Student: The target is a four-helix bundle copper-binding protein from Streptomyces, with this sequence: MLQTRELFDSLASRADHLDNQILAATADALSQCEQAVTACATGMLAEKEADELRVAINRDLDCADVASATRRVLTRGTDADHRLLTTQLEACTLACERSHELCSQHARHHEHCRLCSQATERAITACHKVLQALRP

The starting minibinder is: MRYFFFVELHSDESLREIQRLFRRLGLPPGKVLRSPNGGENGALYLFYAYITDPADLAEADRLAARLKRRHERAVAAR

Computed backbone of the complex, before any changes:
């Protein structure tokens, strides 16, 4: 089984000096988040009340796109000034917060929303830790 | 320049403490995310903000460290 840590360990040193353990944990959290919000949007589309869930579905889809892009930007990590990564992490936390807010409201009645709220929370936490580590 | 500040909080009391510090320092209120499942680490809240004054950041970091130690001691006492 491929370990995400091994991928980062195989790469040249990053200009941003982020720890490979933090990078691997964040990449994993973002990947799991993308999967969970995509599944949640699919589950909500299948509900009889799907029209009432349109905003939540849209937020989940936004979150999937942004989490995927953020994971890829994080993996590259080539900018010395960190502006792209920082901005992308901020966008990612916003997208995850918007998904988390609505998924949390539906978690008691829809398992896919419960799992989505957990995955988005973990992604927010991971992104915050990277933002804190990027402090000068 | 602005600095990102982040802390995981394990009680309503600790949330009130960090909010009180921000008011005392004249900082804008931080953002709070309530964890619906107690978080993976058992946190009730994620608290975060941008701070521009390094002295204010140092005070916030010191409180965050105290709150973390307080929680760790409470867990260890079980």

Tutor: Every structure here, and every verdict on whether binding rises, falls or holds, is computed rather than measured.

Student: The binder's Leu33 rests against the target's His100 and Ile124. Is L33E harmful or helpful to the complex?

Tutor: Harmful, by prediction. Glu33 gives up that packing and sits near the target's Glu97, where like charges probably repel. A new salt bridge from binder Glu8 to target Lys129 does not make up the loss.

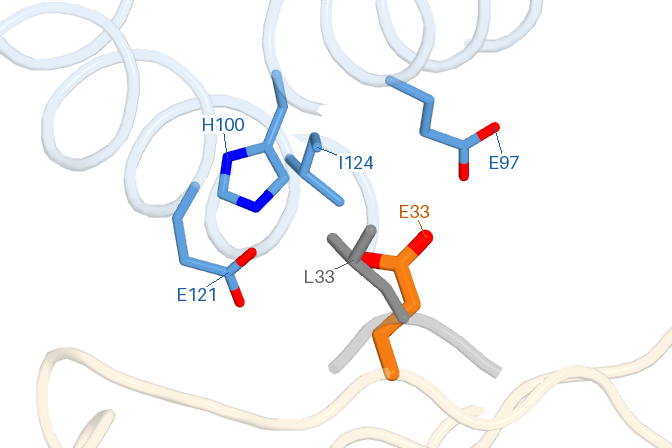
L33E, with the old side chain in gray, the new one in orange, and target Glu97, His100, Glu121 and Ile124 in blue. Each close-up shows one of several predicted models, with close polar atoms joined by dashes; some don't hold up in repeat predictions, and the text doesn't count them.

Student: Leu57, in the binder's second helix, lies against target Arg135. How does L57Y compare with the baseline in affinity?

Tutor: It is predicted to fall far short. No reliable bound arrangement emerges, so I can only suggest that the ring is too bulky for leucine's place.

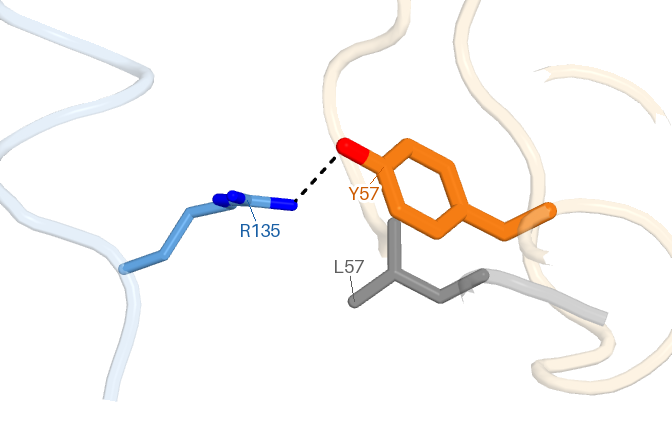
L57Y beside target Arg135.

Student: Binder Asp61 forms a salt bridge with that same arginine. With D61T, would the complex be more or less stable?

Tutor: Much less stable in the prediction, with no dependable placement of the binder. Threonine is uncharged, so losing the salt bridge is a likely cause.

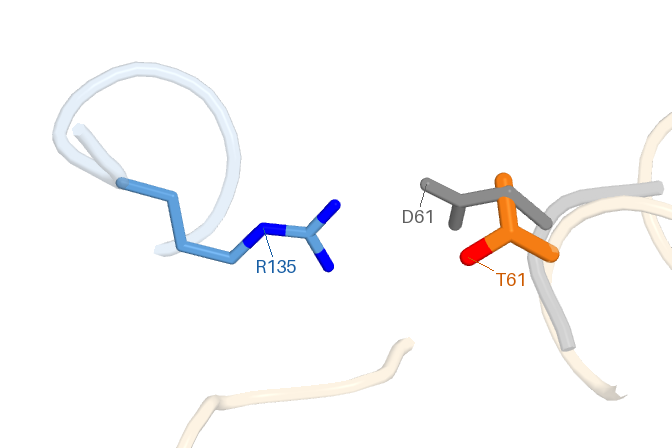
D61T beside target Arg135.

Student: Binder Tyr48 hydrogen-bonds to target Glu97 and touches His128. Does Y48F help or harm when paired with D61L at the salt bridge?

Tutor: The pair is predicted to do great harm, and its contacts are uncertain. It removes both a hydroxyl and a charge, and their costs cannot be separated.

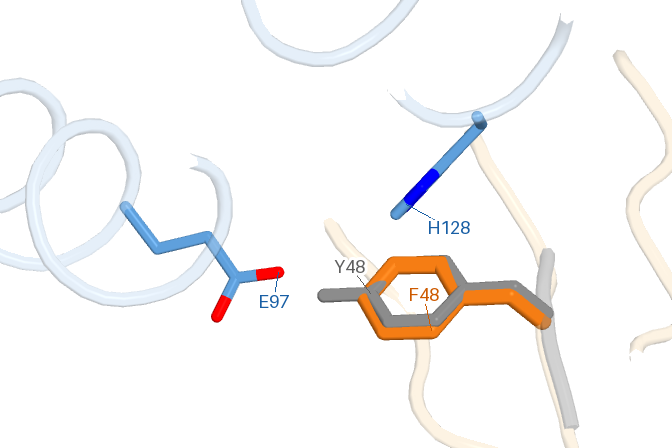
Y48F with target Glu97 and His128.

Student: Binder Tyr3 leans on target Pro136, next to the arginine that binder Leu57 touches. How does Y3F with L57F compare?

Tutor: Its computed affinity is below the baseline's, and its position on the target is unclear. A ring at 57 may again fit poorly, but either mutation could be responsible.

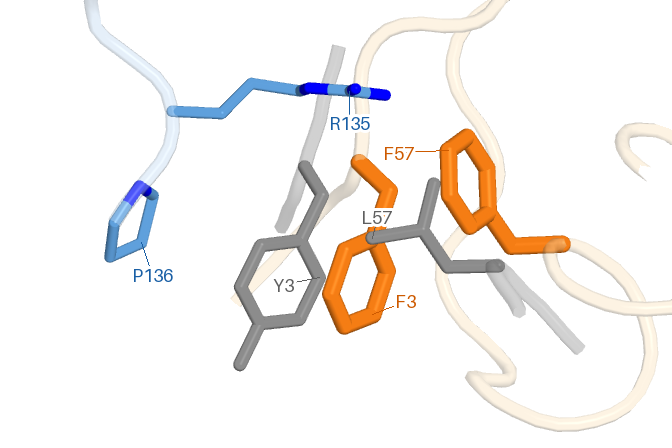
L57F and Y3F with target Arg135 and Pro136.

Student: Would D61E, at the binder aspartate paired with target Arg135, make the complex more or less stable?

Tutor: Less stable, as modelled, and without a trustworthy structure. Glutamate keeps the charge but adds a carbon, which suggests that reach and geometry matter too.

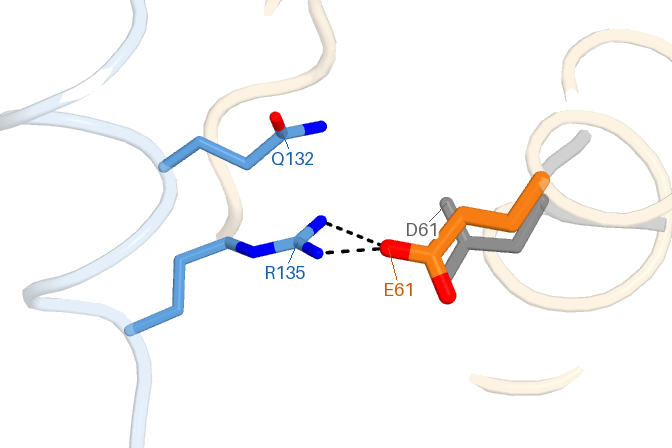
D61E with target Gln132 and Arg135.

Student: Is D61E harmful or helpful together with L33H, which replaces the leucine against target His100 and Ile124?

Tutor: The prediction is harmful, with no settled binding mode. D61E is unfavorable alone, so this says little about the histidine.

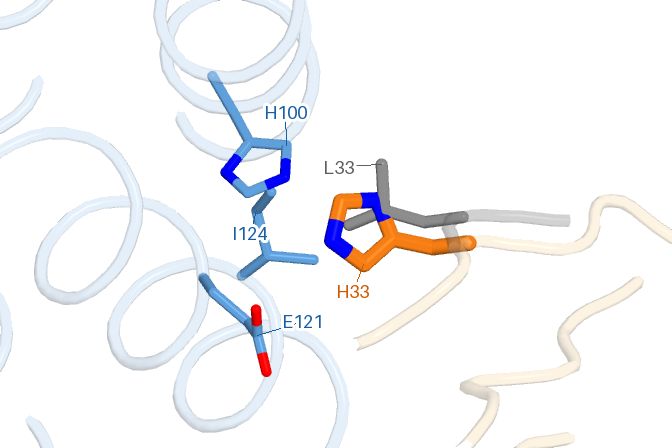
L33H with target His100, Glu121 and Ile124.

Student: Gly39, in a binder loop, only grazes target Glu121. How does G39A measure up to the baseline?

Tutor: It matches it closely in predicted affinity. Ala39 makes no lasting target contact, so the methyl group seems to add little. The starting design remains the baseline.

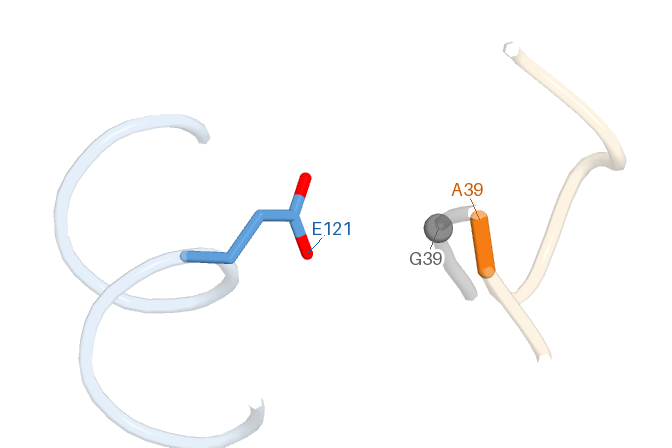
G39A with target Glu121.

Student: If L57R replaced the leucine against target Arg135, would stability rise or fall?

Tutor: It is expected to fall sharply. The contacts cannot be read with confidence, but a long, positive side chain beside another arginine plausibly brings crowding and repulsion.

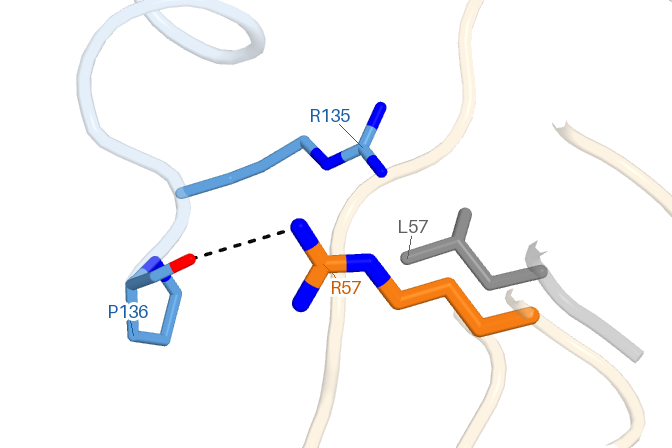
L57R with target Arg135 and Pro136.

Student: The binder's loop residue Pro36 touches target His100. Is P36D harmful or helpful?

Tutor: Helpful, by prediction, and it becomes the baseline. Asp36 hydrogen-bonds to target Ser117 and makes a backbone hydrogen bond with Glu121. Unlike proline, it has a backbone NH and freedom to adjust, and the new bonds may outweigh its nearness to that glutamate's like charge.

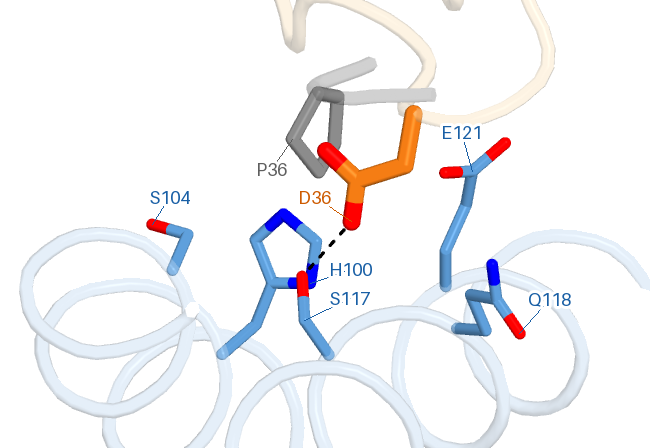
P36D with target His100, Ser104, Ser117, Gln118 and Glu121.

Student: D36V replaces that hydrogen-bonding aspartate, and K68R changes a binder helix residue with no steady target contact. How does the pair compare?

Tutor: It is predicted to outperform the baseline, and both mutations carry forward. Val36 keeps the backbone bond and nestles among target His100, Ser117, Gln118 and Glu121, while binder Leu46 now reaches that glutamate too. Arg68 still has no steady partner. Better packing and relief of repulsion are plausible reasons, though neither mutation is isolated here.

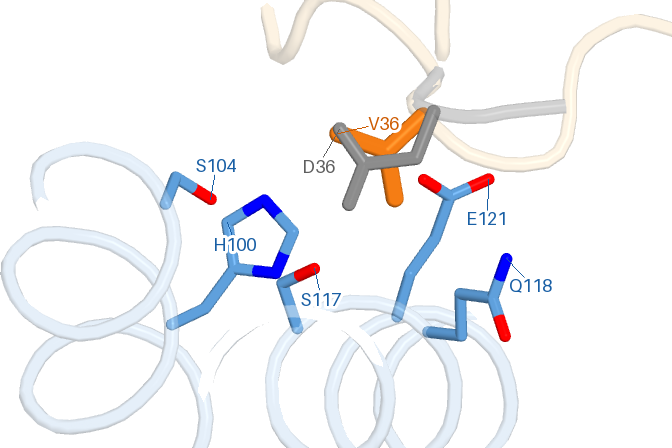
D36V with target His100, Ser104, Ser117, Gln118 and Glu121.

Student: With V36S in place of that nestled valine, would the complex be more or less stable?

Tutor: Less stable, as computed. Ser36 hydrogen-bonds to target Ser117 and Glu121, but the valine's packing goes, and binder Asn37 and Leu46 stop resting on the glutamate. Filling this spot appears to count for more than extra hydrogen bonds.

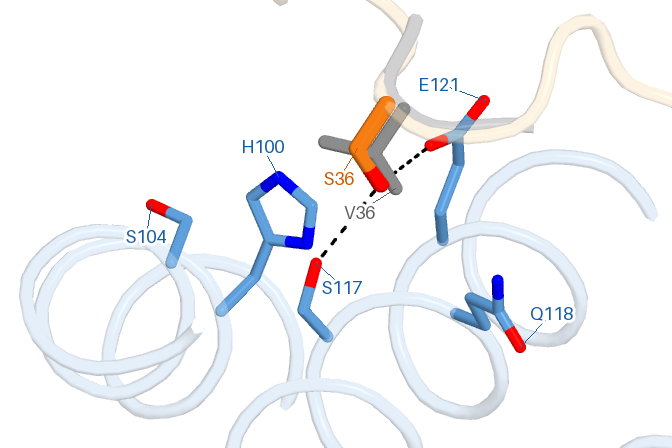
V36S with target His100, Ser104, Ser117, Gln118 and Glu121.

Student: Does Y3W, at the binder tyrosine lying on target Pro136, help or harm?

Tutor: Neither; it is predicted to be roughly neutral and is not kept. Trp3 lies against target Arg135 instead, and binder Met1 loses touch with target Pro136, apparently an even trade.

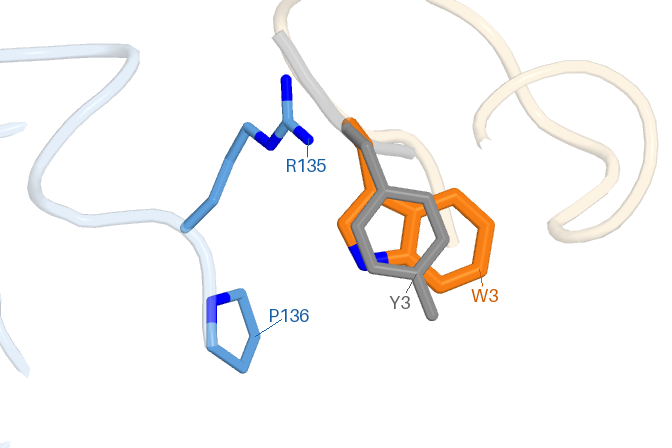
Y3W with target Arg135 and Pro136.

Student: Binder Ser35 hydrogen-bonds to target Glu121. How does S35N compare with the baseline?

Tutor: Its modelled affinity is far lower. Asn35 touches the glutamate without that bond. Binder Val36 loses its packing with target Gln118 and Glu121, and binder Leu46 also leaves the glutamate, so the larger side chain may displace the loop.

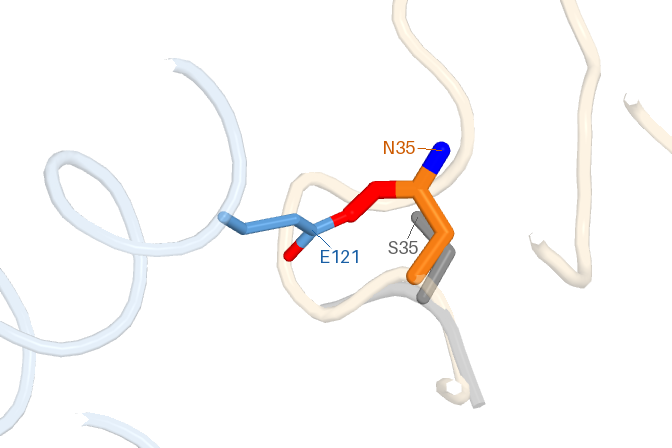
S35N beside target Glu121.

Student: Would L57E, replacing the leucine that lies along target Arg135, give a more or less stable complex?

Tutor: A less stable one, by prediction. Glu57 does form a salt bridge with the arginine, but binder Phe4 loses its backbone hydrogen bond to that residue and its contact with target Gln132. The new pairing seems to come at the first strand's expense.

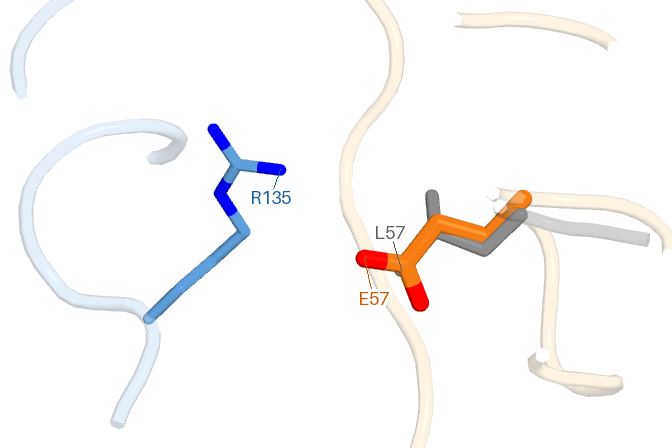
L57E beside target Arg135.

Student: Is S35A harmful or helpful, at the serine bonded to target Glu121?

Tutor: It is computed to be harmful. Ala35 only brushes the glutamate, and binder Leu46 loses contact with it. Small size alone seems insufficient without the hydroxyl.

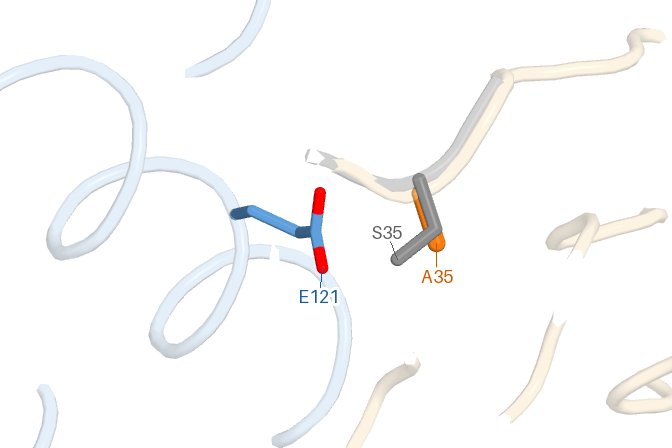
S35A beside target Glu121.

Student: Binder Met1 sits against target Pro136. How does M1F compare in affinity?

Tutor: It is predicted to fall short. Phe1 still touches the proline. Binder Phe6 gains contact with target Thr125, and binder Glu8 pairs with target Lys129, but binder Val36 and Leu46 part from target His100 and Glu121, respectively. These mixed changes do not clearly explain the result.

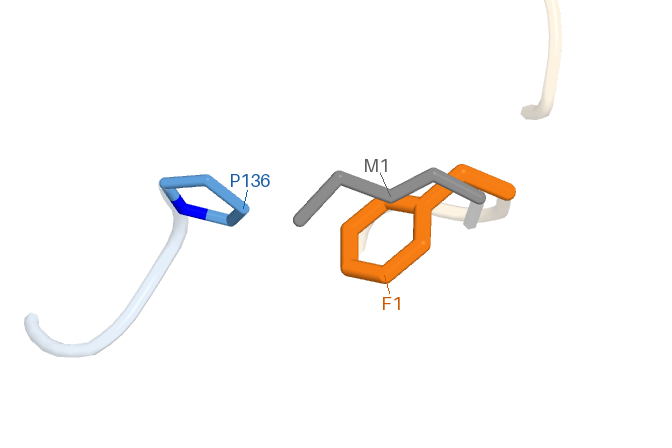
M1F beside target Pro136.

Student: Binder Phe6 lies against target His128 and Lys129 and has a backbone hydrogen bond to Gln132. Would F6H raise or lower stability?

Tutor: Predicted stability is about equal, and the baseline stays. His6 keeps the backbone bond and both touches and hydrogen-bonds to target His128. That may offset lost packing, including that of binder Leu46 on target Glu121.

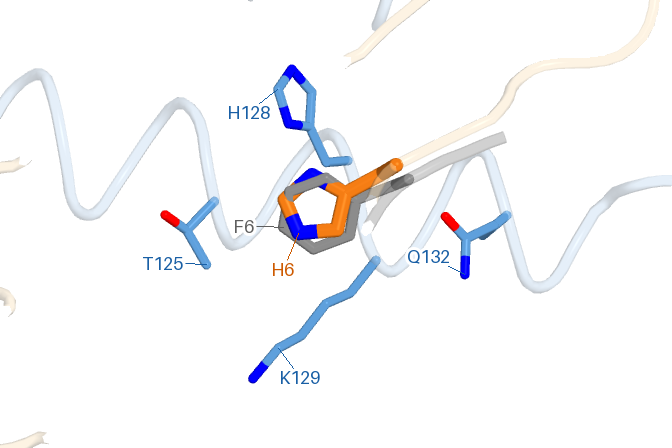
F6H with target Thr125, His128, Lys129 and Gln132.

Student: Binder Tyr48, on the third strand, hydrogen-bonds to target Glu97 and rests against it and His128. Is Y48K harmful or helpful?

Tutor: Helpful, in the prediction, so it is carried forward. Lys48 forms a salt bridge with target Glu97 and both touches and hydrogen-bonds to His128. Binder Phe6 gains contact with target Thr125 and binder Glu8 pairs with target Lys129, though binder Asn37 loses a backbone bond to target Glu121. Lysine probably suits the site because its charge complements the glutamate while its long chain preserves packing.

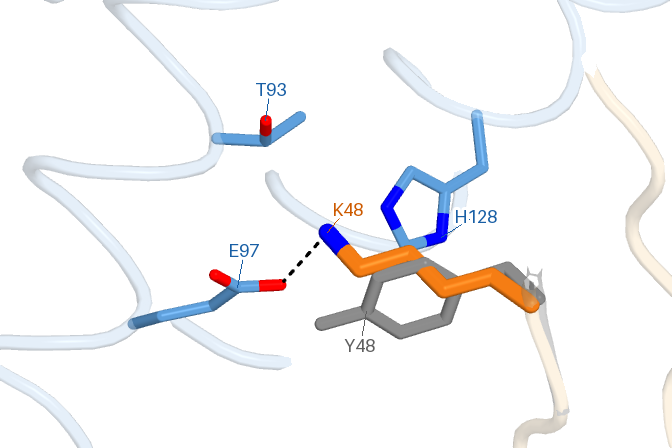
Y48K with target Thr93, Glu97 and His128.

Student: Which design is best overall?

Tutor: The one carrying P36V, Y48K and K68R relative to the start. It is predicted to bind far better than the starting design, with a confidently modelled interface. Its sequence is: MRYFFFVELHSDESLREIQRLFRRLGLPPGKVLRSVNGGENGALYLFKAYITDPADLAEADRLAARLRRRHERAVAAR

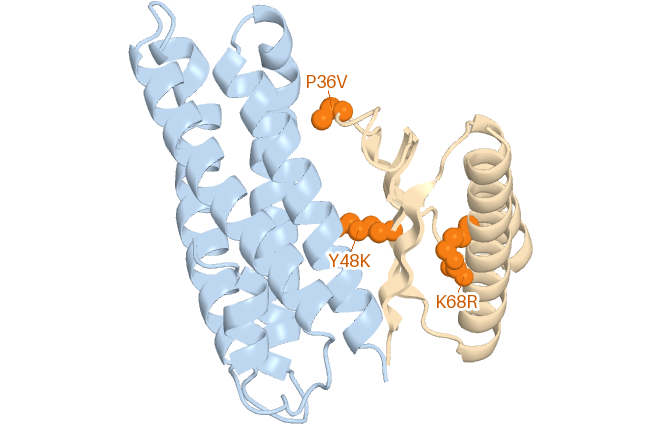
The whole final complex, with the target in pale blue, the binder in pale orange, and side chains that differ from the start as orange spheres.

Student: What does this target want from a binder?

Tutor: Around target Glu121, the predictions favor a binder loop with a small hydrogen-bonding serine at 35 and a compact, nonpolar valine at 36. Near target Glu97 they favor positive charge, supplied by binder Lys48 and Lys31, with nonpolar Leu33 against target His100. At target Arg135, they favor keeping binder Leu57 and Asp61, since every variant altering either fares worse.

The binder's first strand adds rings and backbone hydrogen bonds through Phe4 and Phe6, along the target stretch from His128 to Arg135. Histidine at 6 and tryptophan at 3 are tolerated without predicted gain. Binder Arg2, Glu8 and Glu40 pair with target Glu90, Lys129 and Arg122, respectively, although no variant tests them directly.

The predictions argue against an acid at binder position 33, rings or charges at 57, a longer or uncharged residue at 61, phenylalanine at 1, and loss of the hydroxyl at 35. They also caution against gaining a salt bridge or hydrogen bond at the cost of the packing around it.